The starting design was an antibody Fv seated against the strands and loops of a bacterial cupin type-2 domain-containing protein, with both its heavy chain (HC) and light chain (LC) in contact. All structures and binding outcomes here were predicted from modeled complexes, and none was measured.

Target sequence: MSASTKEIYLIKKSEIESMEGLDKTHFLNEKAKRKNKSLGDLAGLTGFGFHIIEIEPDCESTEQHCHYHEDECVYILEGQGTAVIGEERFEVGAGDFIGYRAGGLSHTLLNTSDKTLKCIVVGQRLDHDVADYTKLNKRIYRQKGLPWNLVDIENIATPVAGKKS

Starting design: VH: EVQLVQSGAEVKKPGSSVKVSCKASGGTFSSSSISWVRQAPGQGLEWMGVISLVLDRTNYAQKFQGRVTITADESTSTAYMELSSLRSEDTAVYYCARRDEINIKPDYWGQGTLVTVSS VL: NFMLTQPHSVSESPGKTVTISCTRSSGSIAFLGAQWYQQRPGSAPTTVIYENKFRPSGVPDRFSGSIDSSSNSASLTISGLKTEDEADYYCQSSGAGTSVKVFGGGTKLTVL

Predicted structure:
């Protein structure tokens, strides 16, 4: 936001289409490349993210993961691909909806086609969340006011309070 | 750790059915997918199908569609594969393999069950 | 549908390195994933590599998996070959948009 007094409510289709977008590569997966248009941020939304994303052939939306607290969903605008949900794979295309509830199976979206896969991604932005990158055995902790903490799950201790000696 | 123990060898006549069991211990059975794979004598591995316990879904290879049924009983932590209308070419060792769908872990395999189909 | 093609057999001397290839006919093997299984004579298969490159606990680090995107192939590399490595090796991958799996035809490794 360049000036604190400007408020953006409406972003027209032509404006969205002319946006350059932000190319992002996931920090755990070099094949997880997408172009992001973060419309919610431009409009000052804080309760959830709303993004138009574009995924090129042979790329995926993210590293396969699940959230413990935040819901996420995807609506496919154009193209087709493969939704990975746990071990299962589903063909998806324009008009399909995918709901990724908190505490559900890990997921990602693969562009297994030869055309750009374009979708809406909506995700909650809670003050606290935990996500597991299940193929990598890593956990990320996100808490408002703290940096992200990424840990290898095998290194996490699980103490119990009040243990007798 | 994760262990899979399968039912014993069977001898069957052509046209009959066989039901092989696969009992799991260790880990959480309800978060599993259980695959079935067979191997005819001197041949390679052939994927037959899978049951996802989290999604309550089955998927079968086209070759076996209509003849194979994969089920599970969560109360006994046991998966089953039933193959009907047996033929001599169904003589094989049948394996179950378990994968954790929540944590995405490697497959763990049962010891195999020999099914012999002969007249 | 797709096929996974492996050499029928490979051989190498103890202490040397061998590489077993697995070529996928359609769809990206890097993207759709590759698993590797070892089957010693008379035994059930065991997983030696999953998700392209990861080793299960207990698999020696002399076993490694890799992907060559340009040839659309996966490779299992075994260094420091031991006589107990003599086995059949199978690759496996998943279909696009489906939960169906396919195995390669298998490769017999002989350690001479």
């Amino acid at each position: 936001m360049s000036a604190s007094t400007k408020e953006i409510y409406l972003i027209k289709k032509s404006e969205i289409e002319s946006m350059e977008g932000l190319d992002k590569t996931h920090f755990l997966n070099e094949k997880a490349k997408r172009k992001n248009k973060s419309l919610g941020d431009l409009a000052g939304l804080t309760g959830f993210g709303f993004h138009i994303i574009e995924i090129e052939p042979d790329c995926e939306s993210t590293e396969q993961h699940c959230h413990y607290h935040e819901d996420e969903c995807v609506y496919i605008l154009e193209g087709q691909g493969t939704a990975v949900i746990g071990e299962e794979r589903f063909e998806v295309g324009a008009g399909d909806f995918i709901g990724y509830r908190a505490g559900g199976l890990s997921h990602t979206l693969l562009n297994t086609s030869d055309k750009t896969l374009k979708c809406i991604v909506v995700g909650q932005r809670l003050d606290h969340d935990v996500a597991d990158y299940t193929k990598l055995n890593k956990r990320i902790y996100r808490q408002k006011g703290l940096p992200w903490n990424l840990v290898d799950i095998e290194n996490i201790a699980t103490p119990v309070a009040g243990k007798k000696s | 750790e994760v262990q899979l123990v399968q039912s014993g060898a069977e001898v069957k006549k052509p046209g009959s059915s066989v039901k092989v069991s696969c009992k799991a211990s260790g880990g959480t059975f309800s978060s599993s997918s259980i695959s079935w794979v067979r191997q005819a004598p001197g041949q390679g591995l052939e994927w037959m199908g899978v049951i996802s316990l989290v999604l309550d879904r089955t998927n079968y290879a086209q070759k076996f569609q209509g003849r194979v049924t994969i089920t599970a009983d969560e109360s006994t932590s046991t998966a089953y594969m039933e193959l009907s209308s047996l033929r001599s070419e169904d003589t094989a060792v049948y394996y179950c393999a378990r994968r954790d769908e929540i944590n995405i872990k490697p497959d763990y395999w049962g010891q195999g069950t020999l099914v012999t189909v002969s007249s | 549908n797709f096929m996974l093609t492996q050499p029928h057999s490979v051989s190498e001397s103890p202490g040397k390195t061998v590489t077993i290839s697995c070529t996928r006919s359609s769809g990206s093997i890097a993207f759709l994933g590759a698993q590797w299984y070892q089957q010693r004579p008379g035994s059930a298969p065991t997983t030696v590599i999953y998700e392209n490159k990861f080793r299960p606990s207990g698999v020696p680090d002399r076993f490694s998996g890799s992907i060559d995107s340009s040839s659309n192939s996966a490779s299992l590399t075994i260094s420091g070959l031991k006589t107990e490595d003599e086995a059949d090796y199978y690759c496996q991958s998943s279909g696009a948009g489906t939960s169906v799996k396919v195995f390669g035809g298998g490769t017999k490794l002989t350690v001479l």

Numbering runs sequentially along each chain, without an antibody scheme. The HC loops met target E87, E88, F90 and L105 and reached a helix at T134 and K135. LC CDR-L3 lay along target E88 and R89, CDR-L1 covered D58 to E60 and L110 to T112, and CDR-L2 rested on K135 and L136.

The first mutation, LC G97→N, severely compromised predicted affinity. The glycine backbone had hydrogen-bonded to target T82, whereas the asparagine variant could not be placed reliably. Glycine may have allowed a close approach or a loop shape that a side chain disturbed.

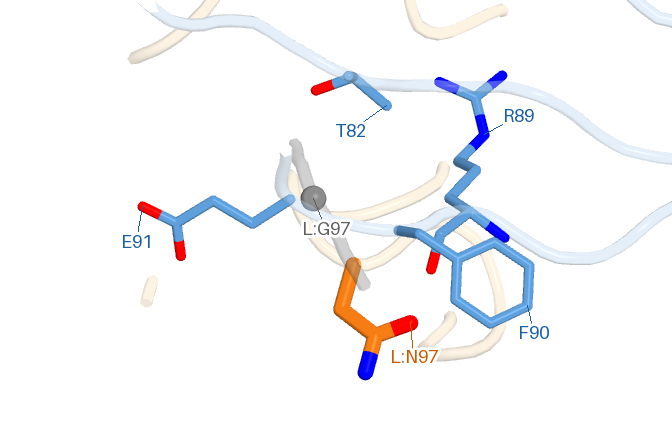
LC G97→N laid onto the earlier pose, with the old residue gray, the new one orange, and target T82, R89, F90 and E91 blue. Here and below, any dashes link polar atoms that lie close in one sampled model; the text counts only contacts that most of the models share.

Predicted affinity after LC A96→G was greatly reduced. The alanine methyl had rested against target T112, and without it the model found no dependable binding mode. Losing that contact, loosening the loop, or both could have been responsible.

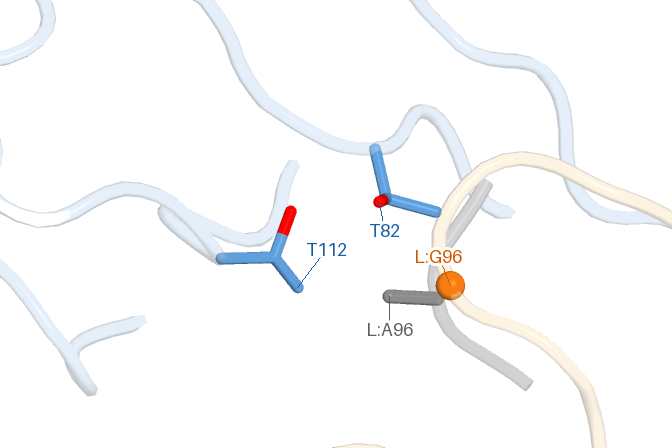
LC A96→G with target T82 and T112.

Per the model, LC S99→G probably lowered affinity a great deal. Serine had sat against target E88, hydrogen-bonding to it and to the R89 backbone. The variant's placement was uncertain, plausibly because glycine offered no hydroxyl to hold that strand.

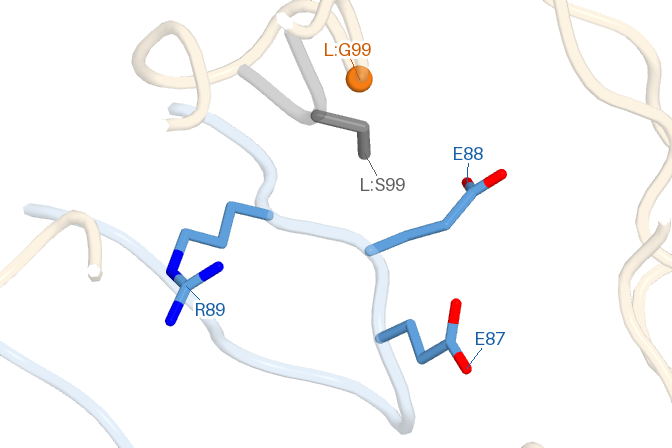
LC S99→G with target E87, E88 and R89.

The HC I104→P mutation weakened computed binding. Isoleucine had leaned on target T134 and K135, while proline gave no trustworthy pose. Its ring restricts the backbone and has less reach, either of which may have suited CDR-H3 poorly.

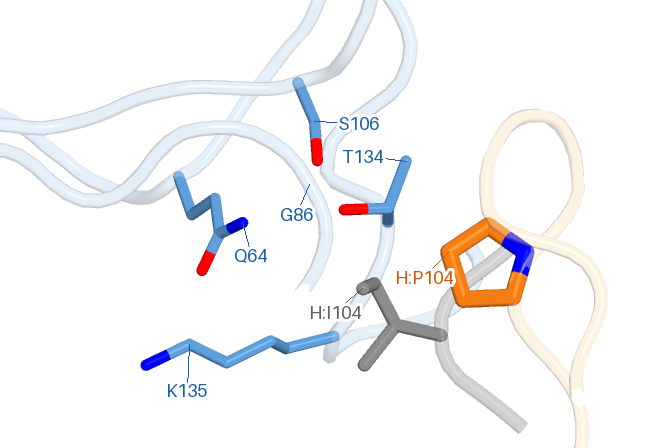
HC I104→P with target Q64, G86, S106, T134 and K135.

Expected affinity after HC S33→D fell sharply. This CDR-H1 serine had only grazed target E87, and the aspartate variant had no well-defined position on the target. A carboxylate beside the acidic target pair E87 and E88 was likely repelled. The starting design remained the parent sequence.

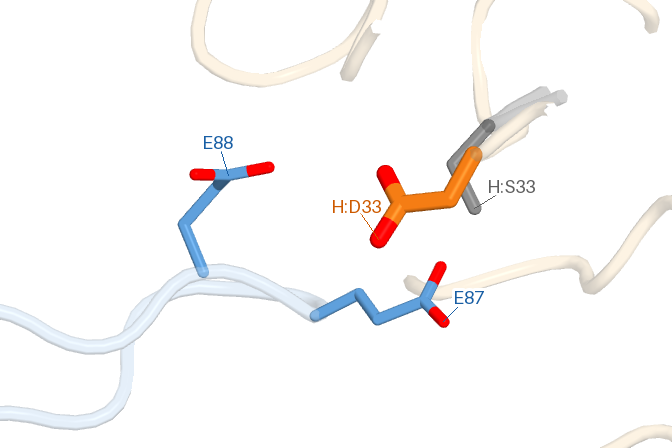
HC S33→D laid onto the earlier pose, beside target E87 and E88.

According to the model, HC N103→T probably boosted affinity substantially. Both side chains merely brushed target T134, and neighboring HC I104 lost its packing against target K135, so the contacts did not explain the gain. A β-branched residue may have favored a useful CDR-H3 conformation. This variant became the parent sequence.

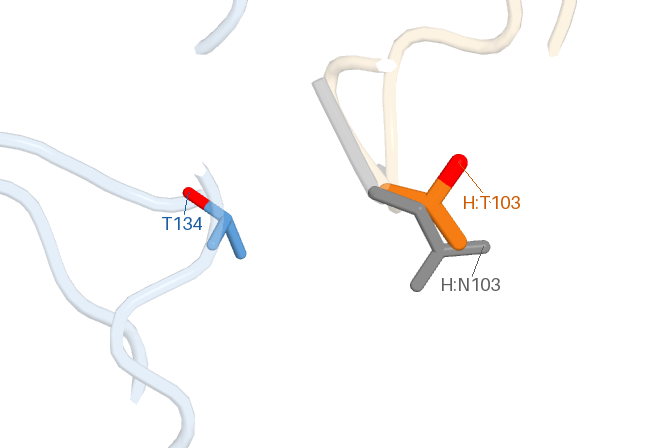
HC N103→T with target T134.

The HC I104→L mutation raised predicted affinity and was also carried forward. In the parent sequence, isoleucine touched target G86 and T134. Leucine kept both and added E87, while HC E101 gained a hydrogen bond to the target E87 backbone. Moving the branch farther out along the side chain seemed to let the loop fit more closely.

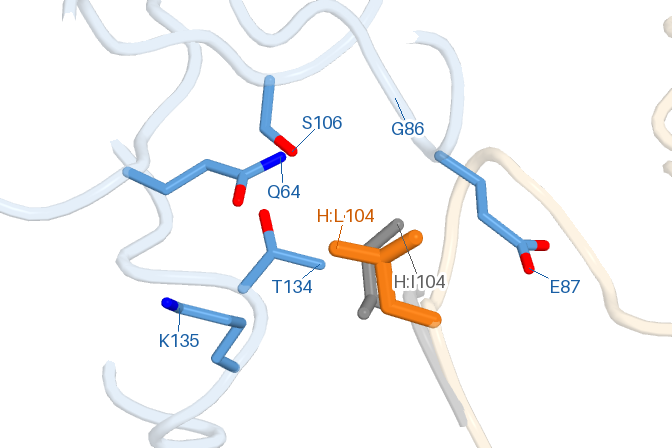
HC I104→L with target G86, E87, T134 and nearby residues.

Modeled affinity after HC T103→H was reduced. Histidine, like threonine, made only glancing contact with target T134, but a salt bridge that the parent sequence had between HC R57 and target E88 disappeared. That suggested an indirect effect on how the HC sat.

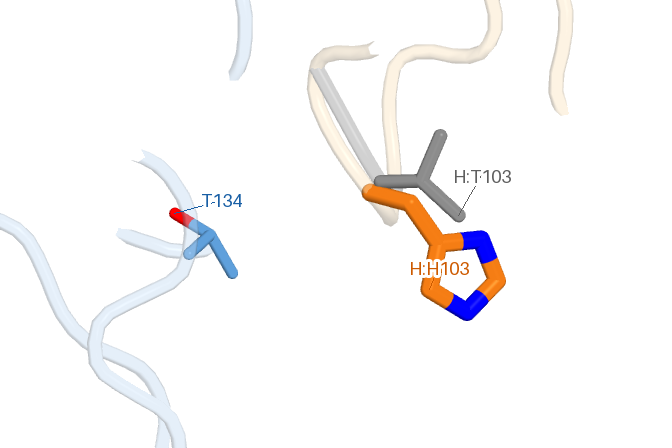
HC T103→H with target T134.

By the model's estimate, HC T103→Q probably lowered affinity. Contact with target T134 stayed marginal, and the same HC R57 salt bridge was lost. Threonine had now outperformed asparagine, histidine and glutamine, consistent with its compact, β-branched shape mattering more than any direct contact.

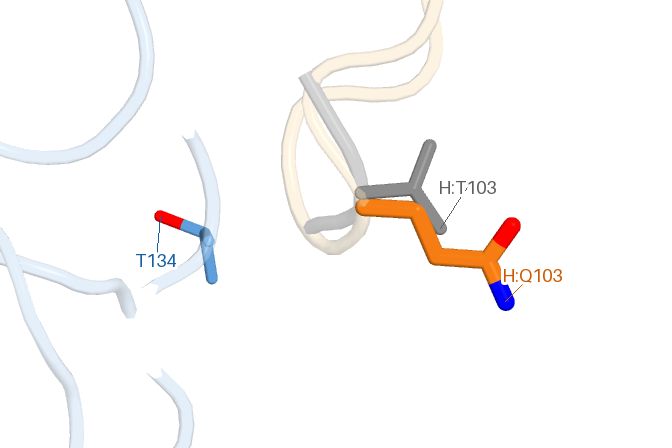
HC T103→Q with target T134.

The LC S99→T mutation compromised predicted affinity. Serine in this parent sequence hydrogen-bonded to the target R89 backbone. Threonine kept that bond and added packing and a hydrogen bond with target E88, yet HC L104 lost contact with target E87. The extra methyl may have shifted the fit, costing more than the local contacts returned.

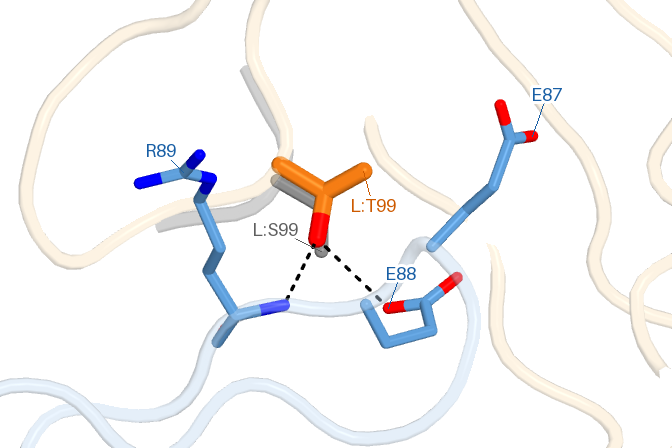
LC S99→T with target E87, E88 and R89.

Computed affinity after HC R99→K was essentially unchanged. Lysine reproduced arginine's packing and salt bridge with target E87, although a hydrogen bond from HC S33 to that glutamate was lost. Positive charge appeared to be the main requirement here, and the parent sequence kept its arginine.

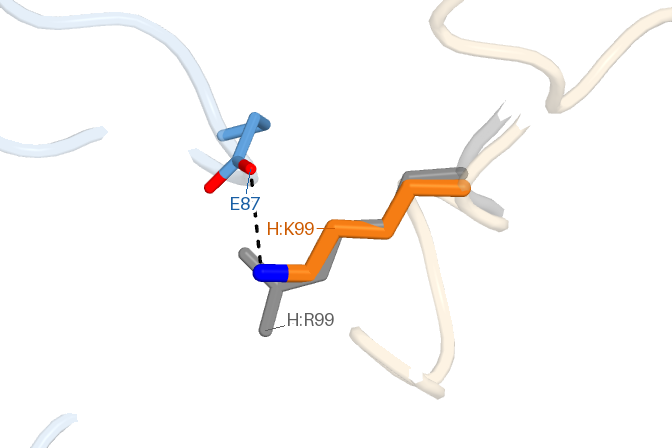
HC R99→K with target E87.

Per the model, HC L104→H probably cut affinity sharply. Leucine had lain against target G86, E87 and T134, whereas histidine packed against G86 and K135 and hydrogen-bonded to Q64 and E87. Meanwhile target E87 lost its hydrogen bond with HC S33 and its salt bridge with LC K101. The polar ring apparently disrupted a network that leucine had left intact.

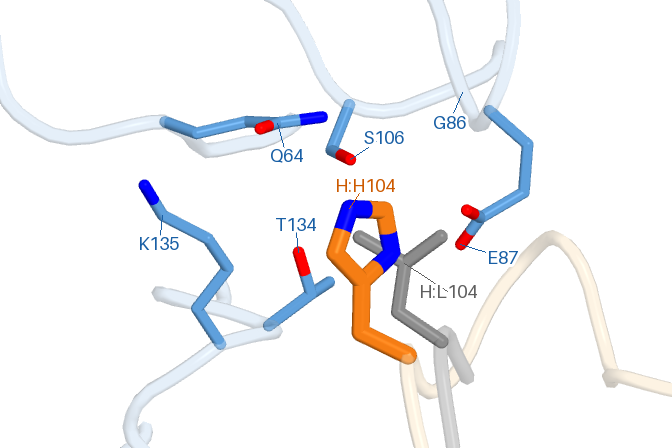
HC L104→H with target Q64, G86, E87, S106, T134 and K135.

In the next step, LC L32→E badly compromised predicted affinity. Glutamate preserved the backbone hydrogen bond to target R89 and added a salt bridge to it, and the LC F31 backbone also bonded to that arginine. However, LC S94 no longer packed against it, LC F31 left target N111, and HC E101 lost its bond to the target E87 backbone. The ion pair probably could not repay these losses and the cost of stripping water from a carboxylate.

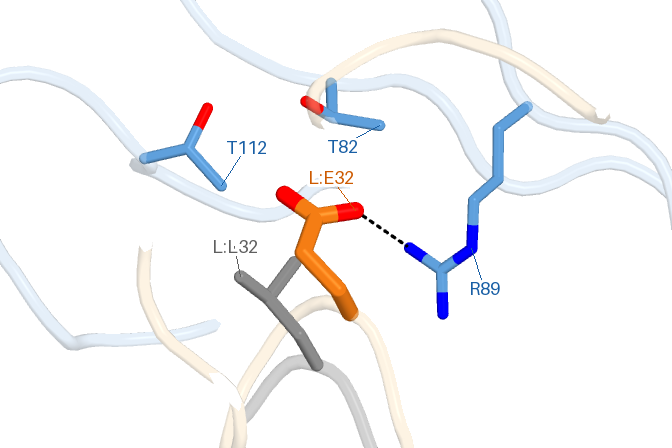
LC L32→E with target T82, R89 and T112.

Expected affinity after HC E101→L was lower. Leucine still touched target E87 but could not replace glutamate's hydrogen bond to its backbone, and both HC R99 and HC L104 lost their packing there. The glutamate seemed to help organize CDR-H3, despite lying close to the like charge of target E88.

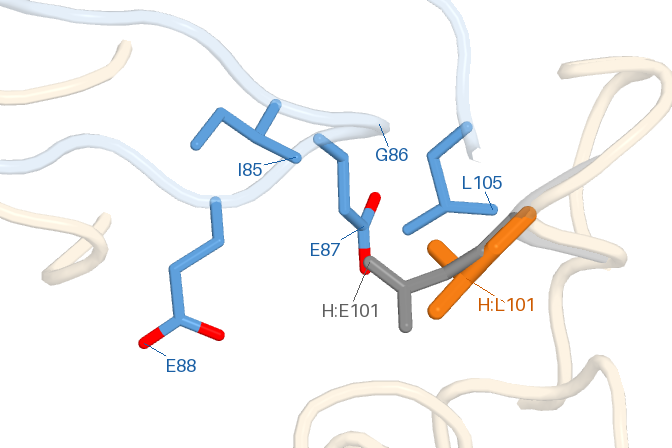
HC E101→L with target I85, G86, E87, E88 and L105.

The model indicated that LC A96→H probably lowered affinity by a wide margin. Histidine retained alanine's packing against target T112 and added hydrogen bonds to its side chain and backbone, so the contacts did not account for the loss. Taken with the glycine result, this suggested a position suited to a small side chain.

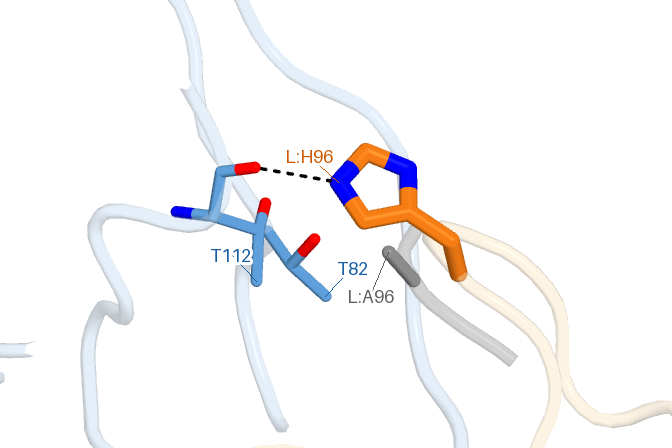
LC A96→H with target T82 and T112.

The HC R57→N mutation left predicted affinity about the same. Arginine had formed a salt bridge with target E88 and lain against F90. Asparagine scarcely reached either, and HC N59 also lost its hydrogen bond to target E88. Those interactions may have contributed little net energy, so the lost salt bridge was unlikely on its own to explain the results at HC 103. Arginine was retained.

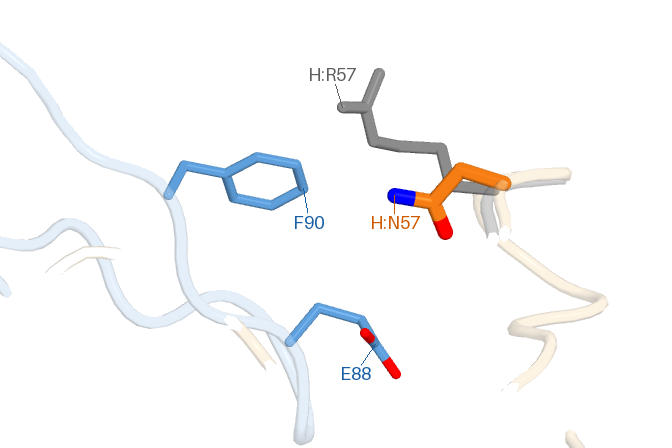
HC R57→N with target E88 and F90.

Modeled affinity after LC F31→L improved. Leucine kept phenylalanine's contacts with target D58, C59, E60 and T112 while giving up L110 and N111. In addition, LC S28 gained a hydrogen bond to target D58, and LC L32 came to rest on target T112. The smaller hydrophobic side chain may have let CDR-L1 settle better as a whole, and it was kept.

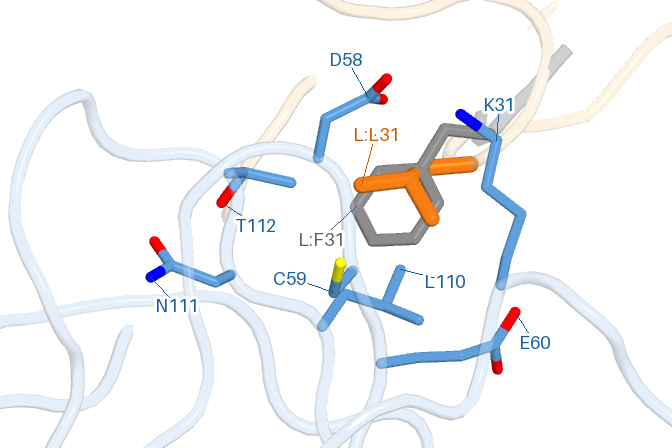
LC F31→L with target K31, D58, C59, E60, L110, N111 and T112.

The best design of the series was HC N103→T/HC I104→L/LC F31→L. It was predicted to bind far better than the starting design, and its interface was modeled with confidence.

Final design: VH: EVQLVQSGAEVKKPGSSVKVSCKASGGTFSSSSISWVRQAPGQGLEWMGVISLVLDRTNYAQKFQGRVTITADESTSTAYMELSSLRSEDTAVYYCARRDEITLKPDYWGQGTLVTVSS VL: NFMLTQPHSVSESPGKTVTISCTRSSGSIALLGAQWYQQRPGSAPTTVIYENKFRPSGVPDRFSGSIDSSSNSASLTISGLKTEDEADYYCQSSGAGTSVKVFGGGTKLTVL

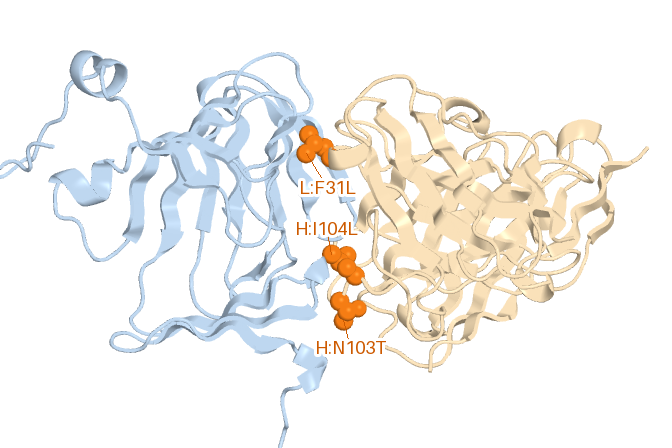
The whole final complex, with the target pale blue, the binder pale orange, and the side chains that differ from the start as orange spheres.

Against this target, the predictions favored a binder that surrounds target E87, E88 and R89 with well-placed polar partners. That meant a positive side chain at HC 99, either arginine or lysine, glutamate at HC 101 to bond with the target backbone, and serine at LC 99, with LC K101 supplying a salt bridge to target E87. Around that center they favored leucine at HC 104, LC 31 and LC 32, threonine at HC 103, and alanine and glycine at LC 96 and 97, beside target T112 and T82. HC 57 tolerated either arginine or asparagine.

The predictions disfavored new acidic residues at HC 33 or LC 32, proline or histidine at HC 104, larger side chains at LC 96, 97 or 99, and glycine at LC 96 or 99. Extra hydrogen bonds at a mutated residue were a poor guide to predicted affinity, which responded best to modest changes of shape that preserved the network around target E87.